Biochemist: The target is a CsgH-like domain-containing protein: MPADLPPPPLACSLSEHRAGMQVEILAEIRANSVQRGLYRLRVMKDGPSGRTQVSQQAAFSLEPGAVARMHRVSLSMERQARYRAVLIVEAGDQATYRCERSGPEAADPL

The starting nanobody, numbered sequentially, is: QVQLVESGGGLVQVGGSLRLSCVVSGSTFSDSDVGWYRQAPGKRREMVADIVFGDIIDYAGSVKGRFTISRDNAKKTSYLQMNNVKPEDTGVYYCRLYSVRDYWGQGTQVTVSS

This is the structural model for those sequences.
């Protein structure tokens, strides 16, 4: 069992859901106290079929225990395609939170 | 091919200033994030500063207020302005260009002397 310090006032996460050659990226911001600020999400894909970039940004205001979920980003992941997702959260206390995820995850076992 | 060339390193006295440059070729540059890292002998390479999304800047706590990162997209160049340098700033400074892949320069030595 992990013996954790108190959770941070705000946390971000990036998750990947894979369905065949499609990959969906979901970005979330979770608040453990009253939090407001701005977020920016950039997802870039590069591969043999070309380059794609998707960007989202907005203000957020969250109560303790609330989660903000950004619009899902769907990417076609042909062979040798890769992506990088970066989420920057600028909280009102001037703290900057950064989450990154690259992928796709390790190839299917088959 | 993406190539990154650092310049501007050298000897600088404690309290002095130095500006490092990183010229990038073989990429769009403007689509990528830029960073500066450093490595002292026997230590791990550590982040010094970066620019993400073209304008989101972060600094290591040890350099905040003394160093400034900037970029010039027209020249495909990133800069690290080092002011009020300290002996602990000595090391090899590497520029980083990253988007989907990471690219690194070969490094430029900075030596701070009293």
């Amino acid at each position: 069992m992990p013996a954790d310090l108190p959770p941070p006032p705000l946390a971000c996460s990036l998750s990947e859901h894979r369905a065949g050659m499609q990959v969906e990226i979901l970005a979330e911001i979770r608040a453990n106290s009253v939090q407001r600020g701005l977020y920016r999400l950039r997802v870039m894909k590069d591969g043999p079929s070309g380059r794609t970039q998707v960007s989202q940004q907005a203000a957020f205001s969250l109560e303790p225990g609330a989660v903000a979920r950004m619009h899902r980003v769907s990417l076609s992941m042909e062979r040798q395609a890769r992506y990088r997702a970066v989420l920057i959260v600028e909280a009102g206390d001037q703290a900057t939170y950064r989450c990154e995820r690259s992928g796709p995850e390790a190839a299917d076992p088959l | 091919q993406v190539q990154l060339v650092e310049s501007g390193g050298g000897l600088v006295q404690v309290g002095g200033s130095l500006r490092l440059s990183c010229v990038v070729s073989g990429s769009t540059f403007s689509d990528s994030d830029v960073g500066w890292y450093r490595q002292a002998p026997g230590k791990r390479r550590e982040m010094v500063a970066d620019i993400v999304f073209g304008d989101i800047i972060d600094y290591a706590g040890s350099v905040k207020g003394r160093f400034t990162i900037s970029r010039d997209n027209a020249k495909k160049t990133s800069y690290l302005q080092m002011n009020n340098v300290k002996p602990e700033d000595t090391g090899v400074y590497y520029c980083r260009l990253y988007s989907v892949r990471d690219y690194w320069g070969q490094g430029t030595q900075v030596t701070v002397s009293s």

Structural biologist: All structures and binding effects here are computed predictions, not experimental findings.

Biochemist: Does the first trial, phenylalanine 53 to glutamine with arginine 101 to aspartate, gain or lose affinity against our reference, the starting nanobody?

Structural biologist: It loses much predicted affinity. Binder Phe53 lay against target Arg40, Leu41, Arg42, Val86 and Ile88, while binder Arg101 only grazed the target. Losing that ring may be responsible, but no reliable pose emerges.

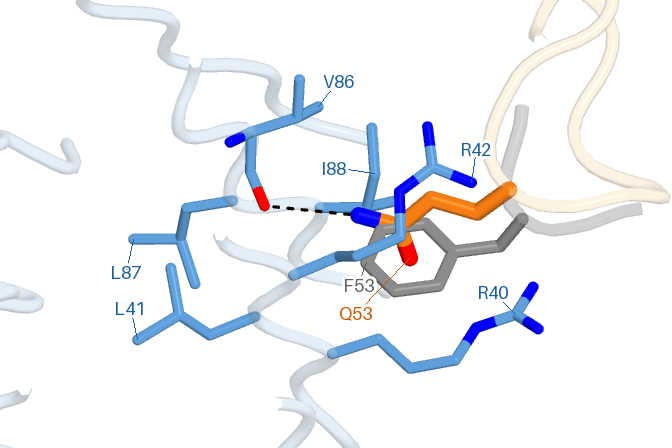
Phenylalanine 53 to glutamine, old side chain gray and new orange, with target residues including Arg42 and Ile88 in blue. Each close-up shows one of several predicted models, with close polar atoms joined by dashes; the text follows the consensus of the predictions, so the two can differ.

Biochemist: Would aspartate 33 to glutamate with tyrosine 98 to glutamine tighten or loosen the grip?

Structural biologist: Loosen it greatly, by prediction, leaving no dependable pose. Binder Asp33 formed salt bridges with target Arg42 and Arg84, and binder Tyr98 rested on the latter. Glutamate keeps the charge, so its length or the missing ring may matter.

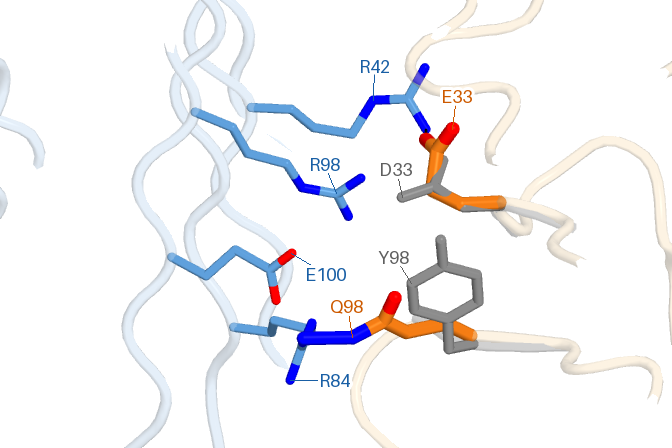
Aspartate 33 to glutamate and tyrosine 98 to glutamine, near target Arg42 and Arg84.

Biochemist: What do valine 52 to isoleucine, tyrosine 98 to alanine and valine 100 to leucine do to binding?

Structural biologist: They weaken predicted binding. The isoleucine adds contact with target Arg98, but the alanine hardly reaches target Arg84, and the leucine loses target Arg82. Binder Asp31 and Asp33 each lose a salt bridge too.

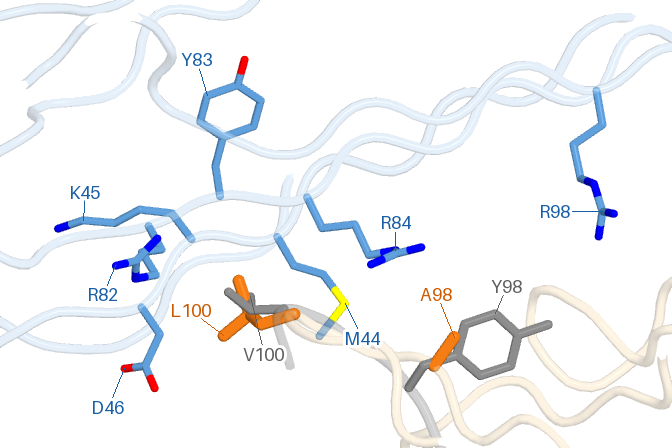
Valine 100 to leucine and tyrosine 98 to alanine, near target Met44, Arg82 and Arg84.

Biochemist: Do aspartate 31 to tryptophan, phenylalanine 53 to tyrosine and valine 100 to asparagine disrupt association?

Structural biologist: Yes, modelled association suffers severely, and the new contacts are uncertain. The salt bridge from binder Asp31 to target Arg51 goes, and two nonpolar packing residues acquire polar groups, which may be costly to bury.

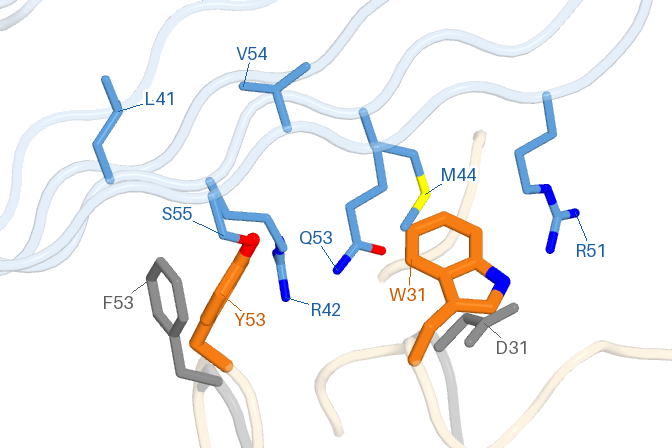
Phenylalanine 53 to tyrosine and aspartate 31 to tryptophan, overlaid on the reference pose near target Arg42 and Arg51.

Biochemist: Is affinity gained or lost with aspartate 31 to leucine, phenylalanine 53 to isoleucine and valine 100 to phenylalanine?

Structural biologist: Predicted affinity falls sharply, without a trustworthy pose. Binder Val100 nestled against target Met44, Lys45, Asp46, Arg82 and Tyr83, where phenylalanine may be too bulky, though a salt bridge and the binder's Phe53 ring also disappear.

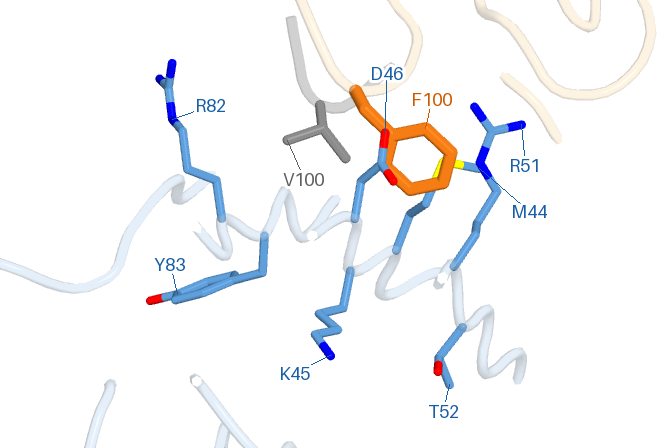
Valine 100 to phenylalanine, overlaid on the reference pose near target Met44 and Tyr83.

Biochemist: Would aspartate 50 to tyrosine with aspartate 58 to tryptophan tighten or loosen the grip?

Structural biologist: Loosen it, the model predicts. The tyrosine replaces a salt bridge to target Arg98 with packing, and the tryptophan only brushes target Thr96. Binder Asp102 takes over from Asp33 in pairing with target Arg84.

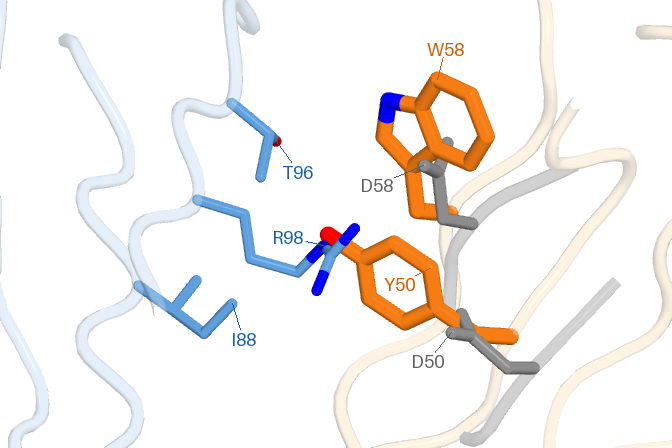
Aspartate 50 to tyrosine and aspartate 58 to tryptophan, near target Thr96 and Arg98.

Biochemist: What do threonine 28 to glutamine, aspartate 31 to methionine and arginine 101 to tryptophan do to binding?

Structural biologist: They strengthen predicted binding, and this becomes the reference. Where the arginine grazed target Arg82, the tryptophan lies against it and target Asp46, hydrogen-bonding to the latter. Target Arg51 loses its salt bridge but gains a hydrogen bond from binder Gln28, while binder Ser99 largely disengages. The tryptophan plausibly helps, but its effect isn't isolated.

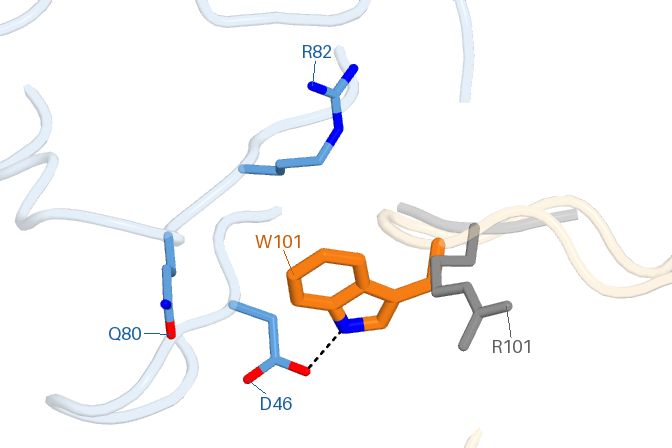
Arginine 101 to tryptophan, near target Asp46, Gln80 and Arg82.

Biochemist: Do aspartate 33 to asparagine, aspartate 55 to arginine and tyrosine 98 to arginine disrupt association?

Structural biologist: Yes, severely in the prediction, which finds no convincing pose. Binder Asp33 and Asp55 paired with target Arg42, Arg84 and Arg40 between them. Removing both acids while adding two positive charges probably repels this arginine-rich face.

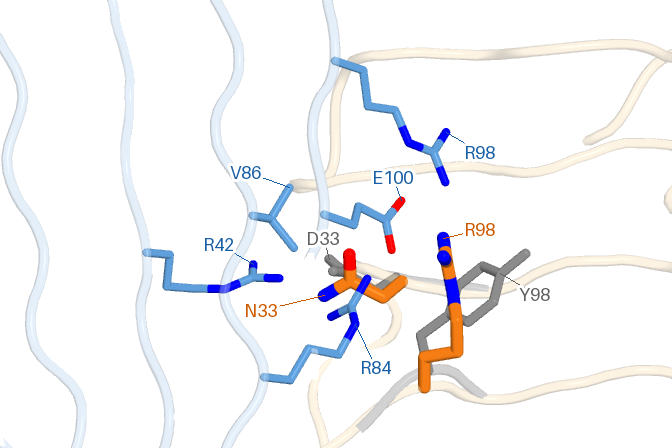
Tyrosine 98 to arginine and aspartate 33 to asparagine, overlaid on the reference pose near target Arg84 and Glu100.

Biochemist: Does aspartate 58 to leucine with tyrosine 98 to arginine gain or lose affinity?

Structural biologist: It gains predicted affinity, and both mutations join the reference. The leucine covers target Thr96 and Arg98, where aspartate made little contact. The binder's new arginine still leans on target Arg84, despite their like charges, and forms a salt bridge with target Glu100. This suggests the previous trial suffered mainly from its other mutations.

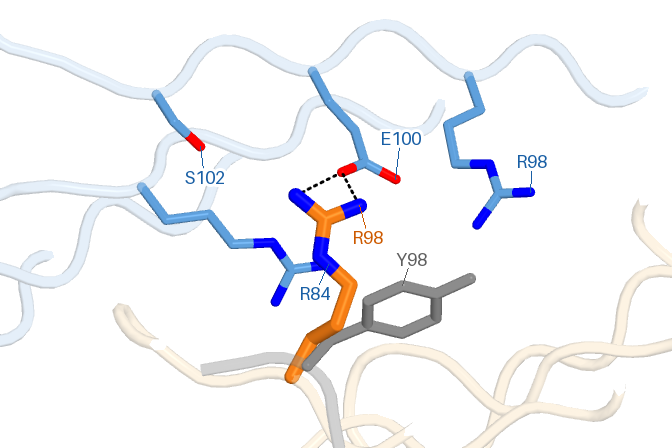
Tyrosine 98 to arginine, near target Arg84 and Glu100.

Biochemist: Would leucine 58 to tryptophan with arginine 98 to glutamate tighten or loosen the grip?

Structural biologist: The predicted grip loosens greatly. The glutamate pairs with target Arg84 and Arg98 but sits near the negative target Glu100. The tryptophan adds contact with target Tyr97, while binder Asp50 loses packing. Repulsion or bulk may outweigh the gains.

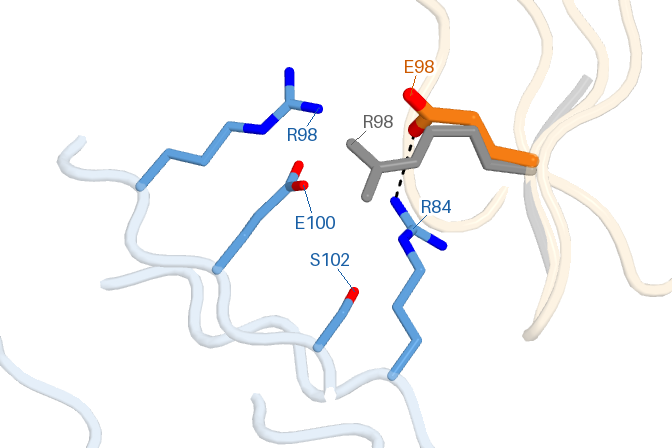
Arginine 98 to glutamate, near target Arg84, Arg98 and Glu100.

Biochemist: What does phenylalanine 53 to tyrosine with arginine 98 to tyrosine do to binding?

Structural biologist: It greatly weakens predicted binding, although binder Tyr53 hydrogen-bonds to the target backbone. Binder Asp33 loses its bridge to target Arg84. Binder Arg96 takes over the pairing with target Glu100, but close to two target arginines, perhaps a poor exchange.

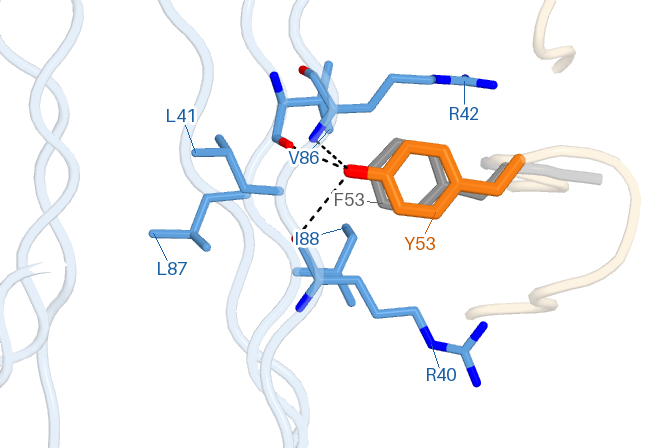
Phenylalanine 53 to tyrosine, near target Arg40, Arg42 and Val86.

Biochemist: Does methionine 31 to aspartate with isoleucine 56 to valine disrupt association?

Structural biologist: No, predicted association improves, making this the reference. The methionine scarcely touched the target, whereas aspartate restores the salt bridge to target Arg51, replacing binder Gln28's hydrogen bond. The valine keeps target Ile88 but releases target Arg40. The charge pair may explain the gain, though the valine could contribute.

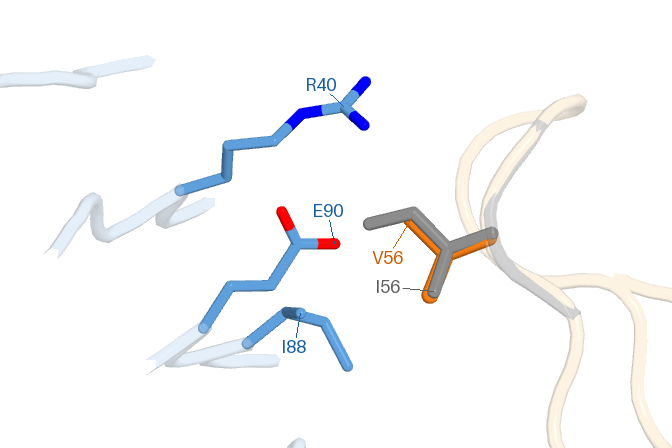
Isoleucine 56 to valine, near target Arg40, Ile88 and Glu90.

Biochemist: Is affinity gained or lost with aspartate 50 to threonine and valine 100 to aspartate?

Structural biologist: Much computed affinity is lost, and the binder cannot be placed reliably. Threonine cannot keep the salt bridge to target Arg98, and the new aspartate would put an acid where valine packed beside target Asp46, probably unfavorably.

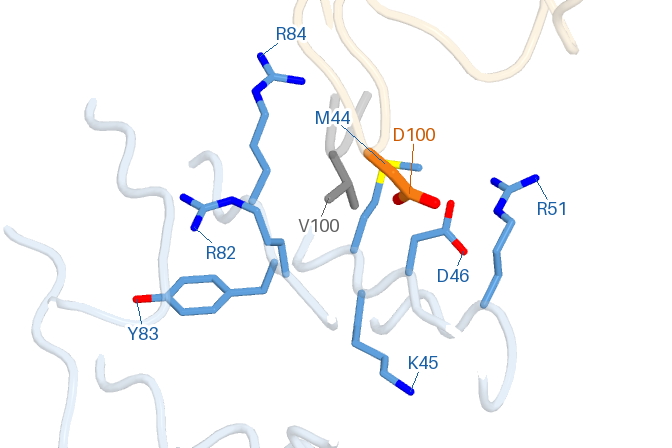
Valine 100 to aspartate, overlaid on the reference pose near target Met44 and Asp46.

Biochemist: Would aspartate 55 to leucine, valine 56 to tyrosine and serine 99 to threonine tighten or loosen the grip?

Structural biologist: They are expected to loosen it. The leucine forfeits the salt bridge to target Arg40, and binder Trp101 loses target Asp46. The threonine stays peripheral, and new contacts, including the tyrosine's with target Glu90, apparently don't compensate.

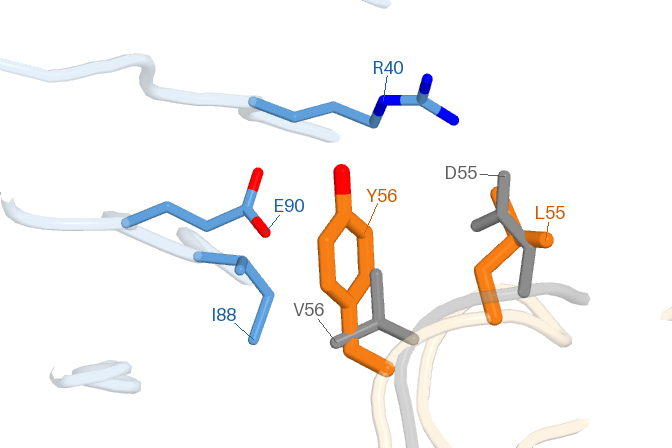
Valine 56 to tyrosine and aspartate 55 to leucine, near target Arg40, Ile88 and Glu90.

Biochemist: What do aspartate 31 to tryptophan, aspartate 50 to asparagine and leucine 58 to phenylalanine do to binding?

Structural biologist: They weaken modelled binding. The tryptophan rests on target Met44 and Arg51, and the phenylalanine reaches target Ile88, but salt bridges to target Arg51, Arg98 and Glu100 vanish. Packing seems a poor substitute for them.

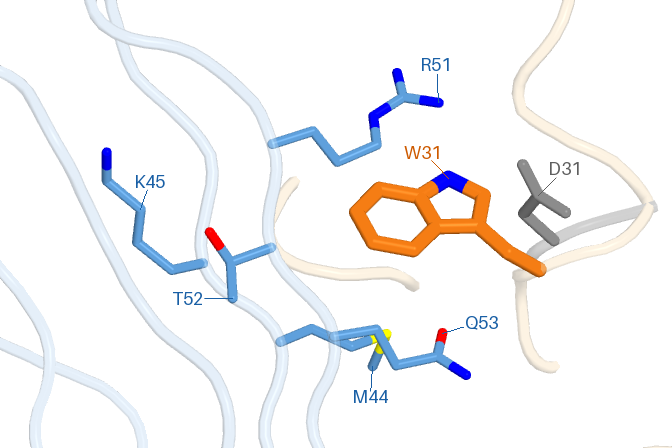
Aspartate 31 to tryptophan, near target Met44 and Arg51.

Biochemist: Do aspartate 33 to asparagine, aspartate 50 to histidine and tryptophan 101 to glycine disrupt association?

Structural biologist: Yes, predicted association is badly disrupted, with no credible pose. The acids pairing with target Arg84 and Arg98 are gone, and glycine has no side chain to cover target Asp46 and Arg82. Any of these losses could matter.

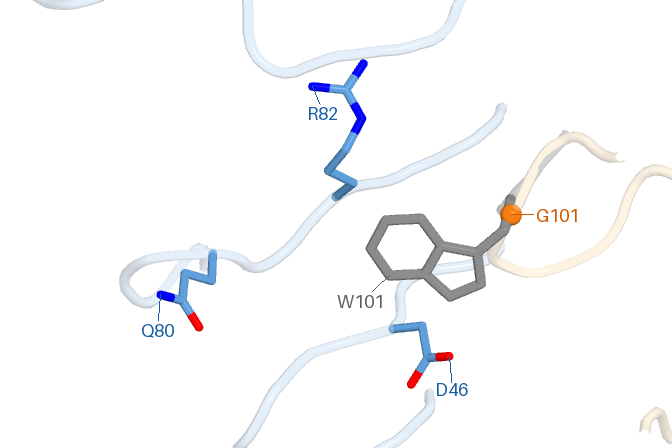
Tryptophan 101 to glycine, overlaid on the reference pose near target Asp46 and Arg82.

Biochemist: Does valine 56 to glutamine with leucine 58 to tyrosine gain or lose affinity?

Structural biologist: It loses a great deal of predicted affinity. Both positions keep their packing, and the glutamine hydrogen-bonds to target Glu90. Binder Arg98 now approaches the like-charged target Arg98, but the contacts don't clearly explain so large a drop.

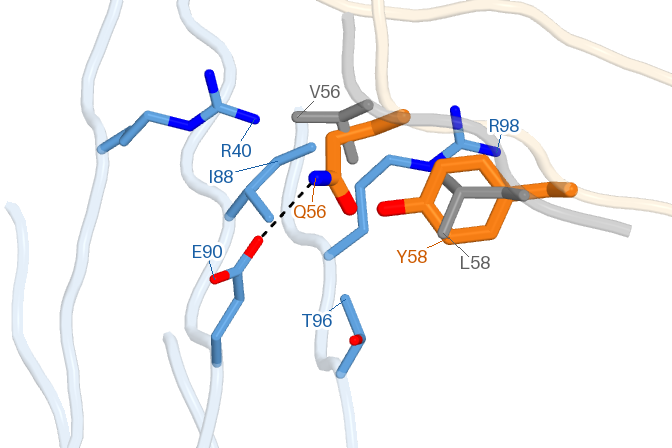
Valine 56 to glutamine and leucine 58 to tyrosine, near target Ile88, Glu90 and Arg98.

Biochemist: Which design is best overall?

Structural biologist: The one from trial 12, predicted to bind far better than the start. It carries threonine 28 to glutamine, isoleucine 56 to valine, aspartate 58 to leucine, tyrosine 98 to arginine and arginine 101 to tryptophan: QVQLVESGGGLVQVGGSLRLSCVVSGSQFSDSDVGWYRQAPGKRREMVADIVFGDVILYAGSVKGRFTISRDNAKKTSYLQMNNVKPEDTGVYYCRLRSVWDYWGQGTQVTVSS

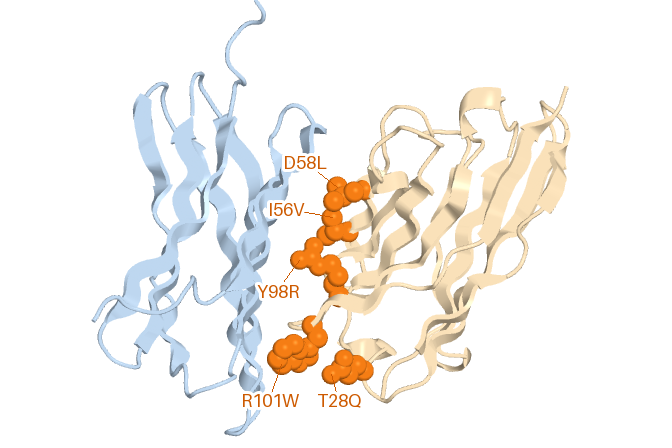
The final complex, target pale blue and binder pale orange, with side chains that differ from the start as orange spheres.

Biochemist: What does this target want from a binder?

Structural biologist: The predictions favor binder aspartates at 31, 33, 50 and 55, facing target Arg51, Arg84, Arg98 and Arg40 respectively, plus arginine at 98 to reach target Glu100. For packing, they favor binder Val52, Phe53 and Val56 around target Ile88, binder Leu58 by target Thr96, and binder Val100 and Trp101 by target Asp46 and Arg82.

They disfavor removing the binder's acids at 33, 50 or 55, replacing its Phe53 or Val100, or putting aromatic rings at 58. Since mutations always come in groups here, each single-position preference is an inference.